Biochemist: A lysine on a target loop sits among several CDR3 side chains of this nanobody. The target is toxin CcdB from Alphaproteobacteria: MAALDIHANPEPRTRGAMPYVIELQANLLSDLNTRLVAPLAPARLYKGAIPHLNPVIDIAGEPHVLLTHQMAALPARLFAAPPVANAEEHRYEIVAAVDFLVTGI

The starting nanobody, numbered sequentially along the chain, is: QVQLVESGGGSVQAGGSLRLSCAASGTTSNIHAMGWFRQAPGKEREGVAALFKGFDRTYYADSVKGRFTVSLDNAKNTVYLQMNSLKPEDTALYYCAALDGIVDPAYFEKYVDYWGQGTQVTVSA

Folding the sequences together gives this model.
């Protein structure tokens, strides 16, 4: 399972507002029973995106805001289905957003 | 367009309870945040409680935690505020608020799109 895989949000209660989550965890750590994820909200609906922290990721031609500051660990079993997309083309922006969240730089 | 109609305000003695309702009508499909604000005479409006469907979270002001509960009936597009153990300092005009879209809870007040007209709550000593 590659880092930056995008899945349908497994939580029904939030799926309407945040249809996708992205895996931020490296493949090297895939034996762990959790996955660190962050949600993606449609850019047309999301208000107050923070520059640098909340980059825009295209999913099937629709822009989404990455809510880096809303990371959560979820059980790995929730990601058995194939991903719907992968965010490799945005890797630099995503890594920079995580670095900013953690270090402030 | 969304319209918000509050009800349930009134007068009660300290220690009593009230339940406020706010019915949302119109084009409500993108409403992902709803909540309650209050304004006492001579004071600035302050947030009381809010529910953020996009984050499956609720928020409460420190002054009301443990006494007030916000809840939502999705089928009726109605948000409720159950107010228990009321104090004279809870006396205020209570406003329902809604946001068309998704917002981080910290920014809710800044981006509110729709306000109700308010319902008065008066708590006597």
């Amino acid at each position: 399972m590659a880092a930056l895989d995008i899945h349908a949000n497994p939580e029904p209660r939030t799926r309407g507002a945040m249809p996708y989550v992205i895996e931020l965890q490296a493949n090297l750590l895939s034996d762990l029973n959790t996955r660190l994820v962050a949600p993606l909200a449609p850019a047309r609906l999301y208000k107050g995106a923070i520059p640098h922290l909340n980059p825009v990721i295209d999913i099937a031609g629709e822009p989404h805001v990455l809510l880096t500051h809303q990371m959560a660990a979820l059980p790995a079993r929730l990601f058995a289905a194939p991903p719907v997309a992968n965010a490799e083309e945005h890797r630099y922006e995503i890594v920079a957003a995580v670095d900013f969240l953690v270090t402030g730089i | 367009q969304v319209q918000l109609v509050e009800s349930g305000g009134g007068s009660v003695q300290a220690g009593g309870s009230l339940r406020l309702s706010c019915a949302a009508s119109g084009t409500t499909s993108n409403i992902h945040a709803m909540g309650w604000f209050r304004q006492a005479p001579g004071k600035e409006r302050e947030g009381v409680a809010a529910l953020f469907k996009g984050f499956d979270r609720t928020y409460y002001a420190d002054s009301v935690k443990g006494r007030f509960t916000v809840s939502l009936d999705n089928a009726k597009n109605t948000v409720y505020l159950q107010m228990n153990s009321l104090k004279p300092e809870d006396t205020a005009l209570y406003y329902c608020a809604a946001l068309d879209g998704i917002v981080d809870p910290a920014y809710f007040e800044k981006y509110v799109d729709y306000w109700g007209q308010g319902t008065q709550v008066t708590v006597s000593a």

How do they meet?

Structural biologist: That lysine, the target's K47, meets the binder's D100, Y111 and D113. Nearby, I102 of CDR3 rests against the target's A17, L45 and Y46, with backbone hydrogen bonds to L45 and K47. In CDR2, F55 covers the target's M18, L67 and Q70. All structures and binding effects here are computed, with no experimental test behind them.

Biochemist: Each step mutates the template, the best design so far. What does I102→W do to that contact with A17, L45 and Y46?

Structural biologist: The modelled interface deteriorates sharply, and no reliable binding arrangement emerges. The indole is probably too bulky for the space isoleucine fills.

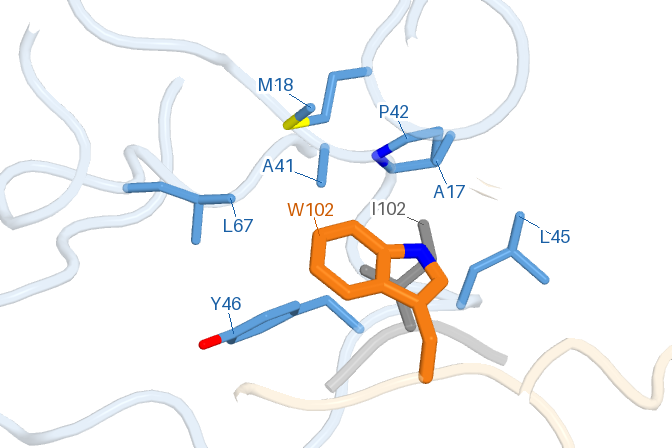
I102→W near the target's A17, L45 and Y46, with the old side chain gray, the new one orange and target residues blue. Dashes in these pictures mark polar contacts in a single prediction; the description keeps to bonds found in a majority of the models.

Biochemist: Y107 in CDR3 only grazes the target's I50. What about Y107→R?

Structural biologist: It is computed to be strongly unfavorable, leaving the nanobody's placement uncertain. So light a contact hardly explains that, though added positive charge may suit this lysine- and arginine-bearing site poorly.

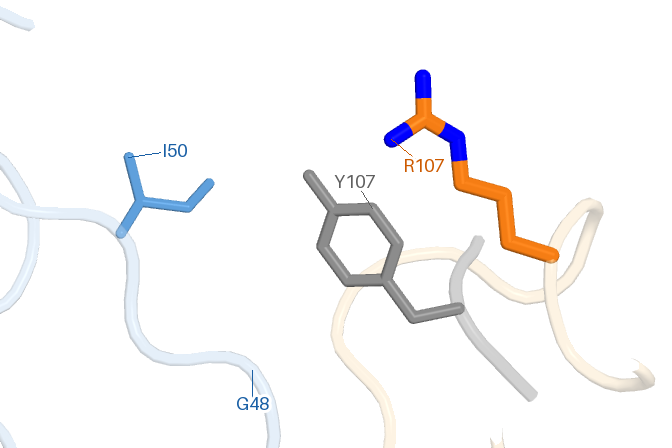
Y107→R laid onto the template's pose, with the target's G48 and I50.

Biochemist: D56 in CDR2 forms a salt bridge with the target's R13. And D56→N?

Structural biologist: The modelled interface is essentially unchanged, and the template stays. Asparagine still lies against R13 without the salt bridge, so that charge pair seems dispensable.

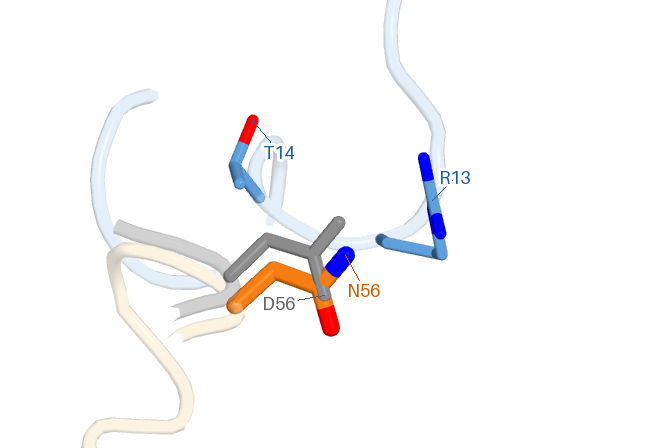
D56→N beside the target's R13 and T14.

Biochemist: K53, also in CDR2, brushes the target's R13 and T14. How does K53→Q fare?

Structural biologist: The modelled interface improves, and this becomes the template. Glutamine touches the same residues just as lightly, so the gain may come from removing a positive charge near R13.

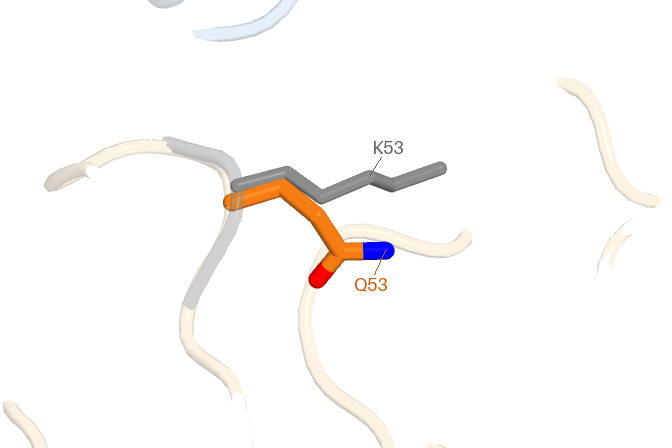
K53→Q, with no target residue close enough to be drawn.

Biochemist: Now G54→V, D56→E and I102→M together. G54 in CDR2 skims the target's T14, A17 and M18, D56 pairs with R13, and I102 sits against A17, L45 and Y46.

Structural biologist: The combination is computed to be very unfavorable. V54 presses on those three neighbors, E56 and M102 keep the old contacts, and the binder's D104 gains a hydrogen bond to the Y46 backbone. However, CDR1's N30 and H32 lose the target's L45 and A17. Added bulk may shift the nanobody, but no single mutation can be blamed.

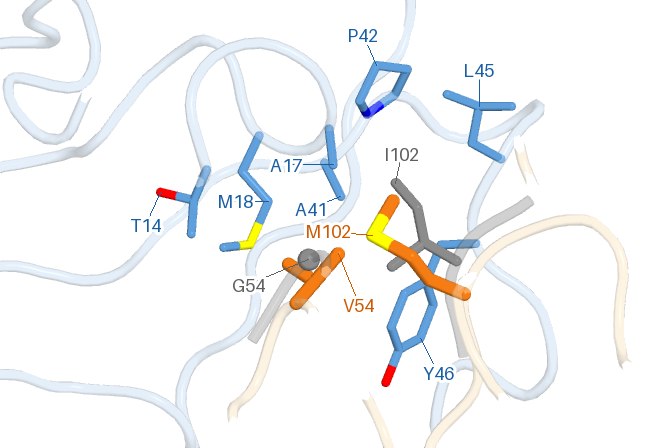
I102→M and G54→V among the target's T14, A17, M18, L45 and Y46.

Biochemist: What about D56→N, G101→K and Y107→M? D56 pairs with R13, while CDR3's G101 and Y107 lightly touch the target's L45 and I50.

Structural biologist: The modelled interface deteriorates severely, with no dependable pose. D56→N was harmless alone, so suspicion falls on the CDR3 mutations.

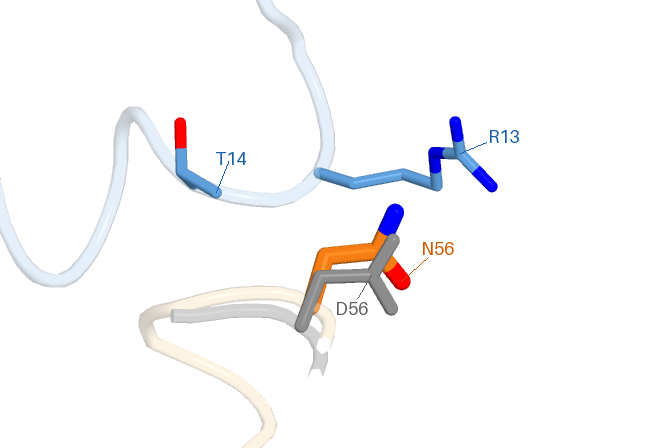
D56→N near the target's R13 and T14.

Biochemist: K110 in CDR3 has no consistent contact with the target. Does K110→E matter?

Structural biologist: It is computed to be neutral and is not kept. Glutamate finds no steady partner either, suggesting that charge matters little at this position.

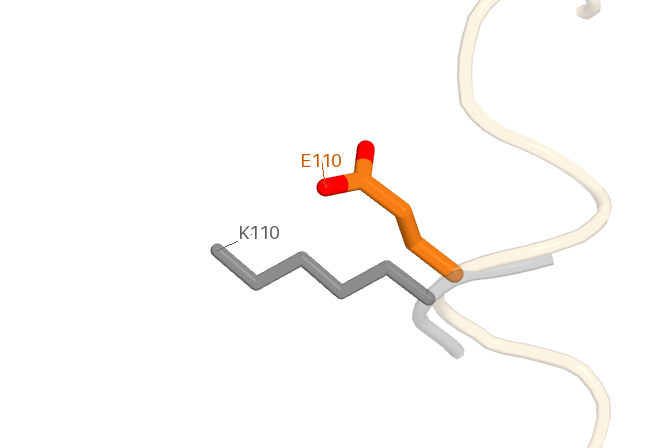
K110→E, with no target residue near enough to show.

Biochemist: Take Q53→K, L99→D and I102→L. Q53 brushes R13 and T14, L99 in CDR3 leans on K47, and I102 contacts A17, L45 and Y46.

Structural biologist: Together they are computed to be highly unfavorable, and the complex has no well-defined arrangement. Restoring the lysine undoes an earlier gain, and the other two may disturb nonpolar packing, but their shares cannot be separated.

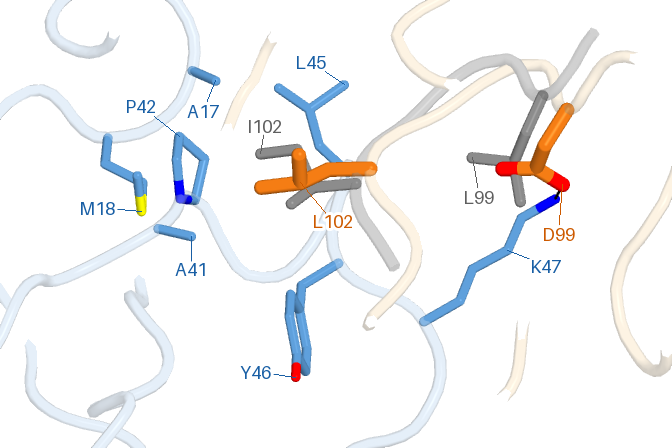
I102→L and L99→D with the target's A17, L45, Y46 and K47.

Biochemist: And N30→D, A106→G and Y107→L? N30 rests on the target's L45, A106 in CDR3 has no lasting contact, and Y107 grazes I50.

Structural biologist: The modelled interface improves greatly, and all three enter the template. D30 keeps L45 and adds a salt bridge to R44 on the same target helix. G106 and L107 make no steady contact. The binder's D104 gains a hydrogen bond to Y46, while D100 and D113 lose their bonds to K47. The new charge pair is a plausible cause, although altered CDR3 shape could contribute.

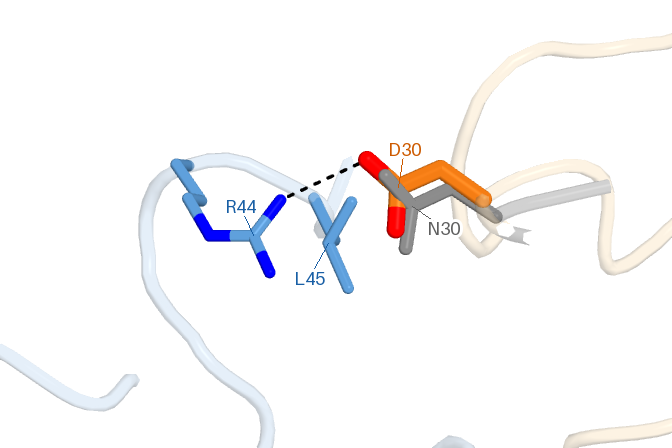
N30→D beside the target's R44 and L45.

Biochemist: L99 lies against the target's K47. What happens with L99→V?

Structural biologist: This step is computed to be favorable and is carried forward. Valine still touches K47, and both D100's hydrogen bond to its backbone and D113's salt bridge return, although the binder's R57 loses a hydrogen bond to Q70. The shorter side chain may let the lysine settle among its partners.

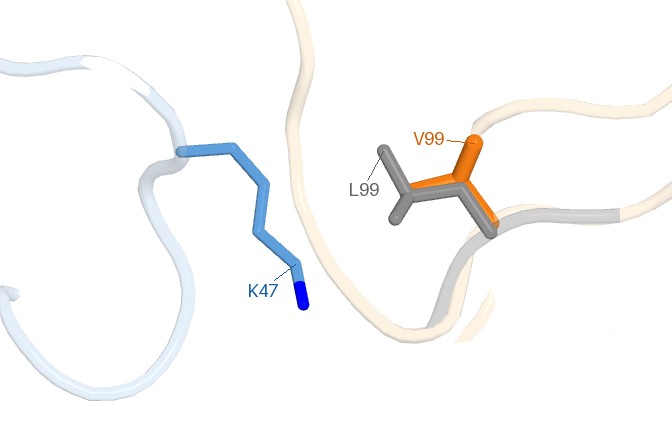
L99→V next to the target's K47.

Biochemist: Consider G54→F, G101→I and I102→R. G54 skims T14, A17 and M18, G101 skims L45 and K47, and I102 occupies its spot by A17, L45 and Y46.

Structural biologist: The modelled interface deteriorates drastically, and no trustworthy pose remains. Enlarging both glycines while putting a charge into a nonpolar spot offers several possible causes.

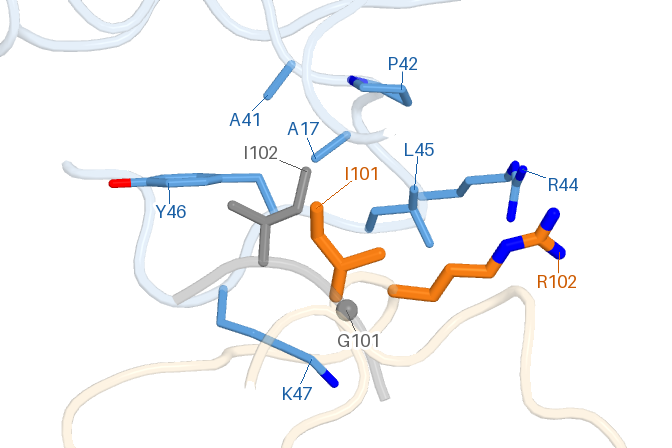
I102→R and G101→I laid onto the template's pose, near the target's A17, L45, Y46 and K47.

Biochemist: D104 in CDR3 hydrogen-bonds to the target's Y46 and H69, and also lies against Y46. What about D104→T?

Structural biologist: That is computed to be unfavorable. Threonine makes only glancing contact with Y46 and loses both hydrogen bonds, probably because its hydroxyl cannot match the carboxylate's reach and two acceptor oxygens.

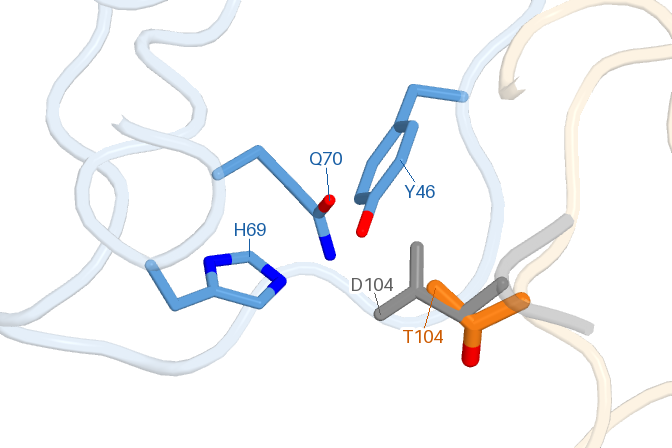
D104→T with the target's Y46, H69 and Q70.

Biochemist: What does G54→L do alone, where glycine just brushes T14, A17 and M18?

Structural biologist: The modelled interface deteriorates markedly. Leucine does pack against M18, but that new contact evidently doesn't compensate. As valine and phenylalanine also appear in poor variants, this position probably has little room or needs glycine's backbone freedom.

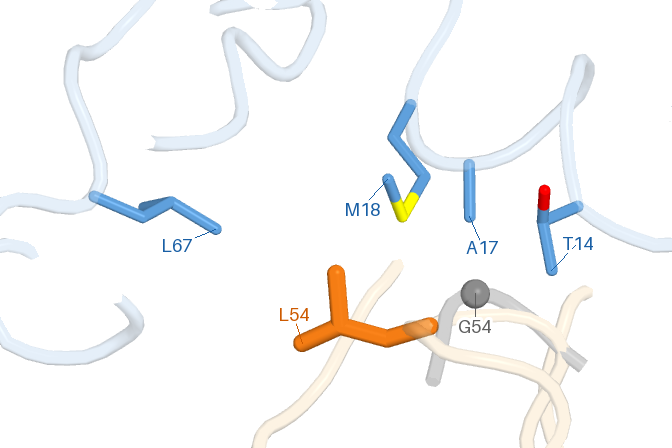
G54→L near the target's T14, A17, M18 and L67.

Biochemist: Q53 lightly touches the target's R13 and T14. And Q53→E?

Structural biologist: The modelled interface holds steady, so glutamine stays. Glutamate rests on A17 and forms no salt bridge with R13. That fits the idea that shedding lysine matters more here than adding an acid.

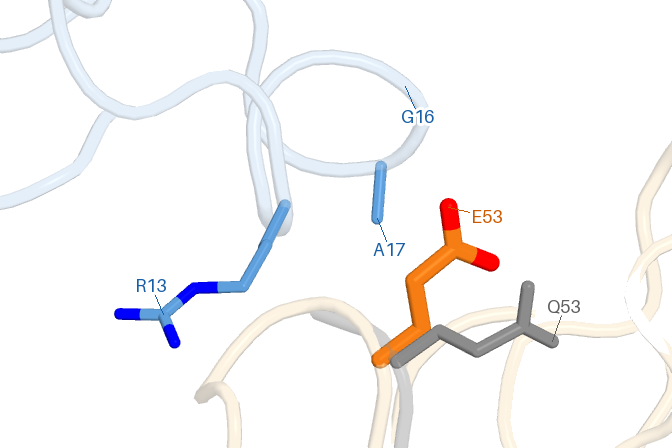
Q53→E beside the target's R13, G16 and A17.

Biochemist: How about H32→I, D100→E and I102→L? H32 lies on the target's A17, D100 bonds to the K47 backbone, and I102 contacts A17, L45 and Y46.

Structural biologist: The set is computed to be strongly unfavorable. E100 keeps its bond, but I32 leaves the target and D30 loses L45. L102 retains the backbone bonds and Y46, yet trades A17 and L45 for M18. Lost packing around A17 and L45 is a likely cause, though no mutation is isolated.

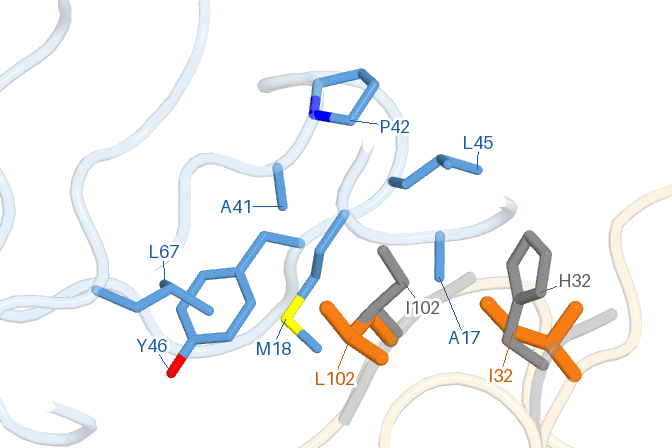
I102→L and H32→I with the target's A17, M18, L45 and Y46.

Biochemist: G101 makes faint contact with the target's L45 and K47. What does G101→S do?

Structural biologist: The modelled interface deteriorates substantially. Serine presses on K47, and D100 swaps its hydrogen bond to the K47 backbone for a salt bridge, while V99 loses contact. Even a small side chain seems to disturb the fit around the lysine, consistent with the poor variants carrying lysine or isoleucine at 101.

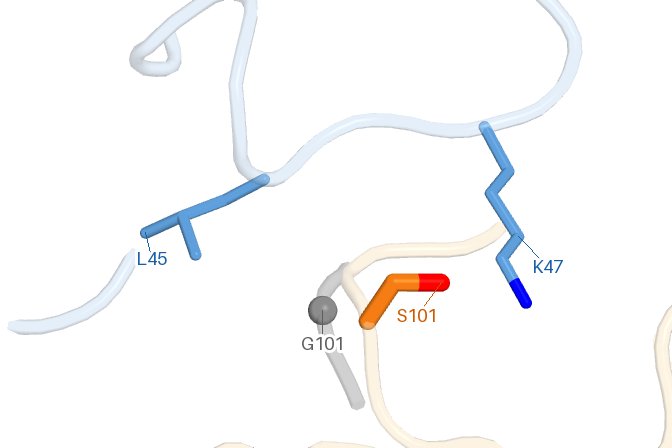
G101→S by the target's L45 and K47.

Biochemist: Which design comes out best overall?

Structural biologist: The template carrying N30→D, K53→Q, L99→V, A106→G and Y107→L, whose modelled interface is confident and much improved over the start: QVQLVESGGGSVQAGGSLRLSCAASGTTSDIHAMGWFRQAPGKEREGVAALFQGFDRTYYADSVKGRFTVSLDNAKNTVYLQMNSLKPEDTALYYCAAVDGIVDPGLFEKYVDYWGQGTQVTVSA

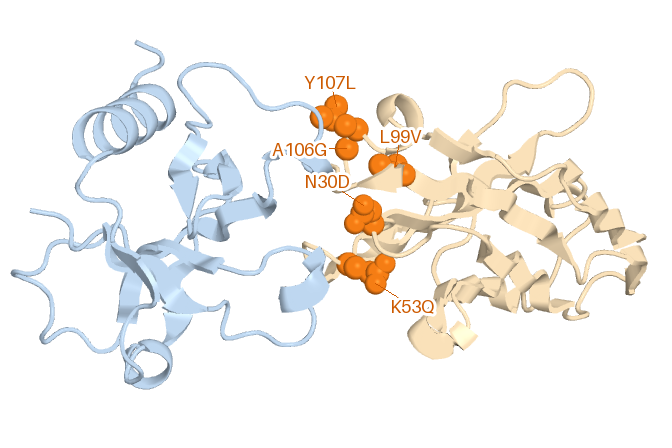
The final complex, with the target pale blue, the binder pale orange and side chains that differ from the start as orange spheres.

Biochemist: So what does this target want from a binder?

Structural biologist: The predictions favor isoleucine at binder position 102, packed against the target's A17, L45 and Y46 and backbone-bonded to L45 and K47. They favor surrounding K47 with a compact V99 plus D100, Y111 and D113, and keeping aspartate at 104 for Y46 and H69. An acid at 30 facing R44 looks useful, though it arrives with two other mutations. H32 on A17 and the aromatic F55 on M18, L67 and Q70 complete the surface, while the charges at 56 and 110 appear optional. They argue against replacing the glycines at 54 and 101, adding bulk at 102, or placing lysine at 53 or arginine at 107.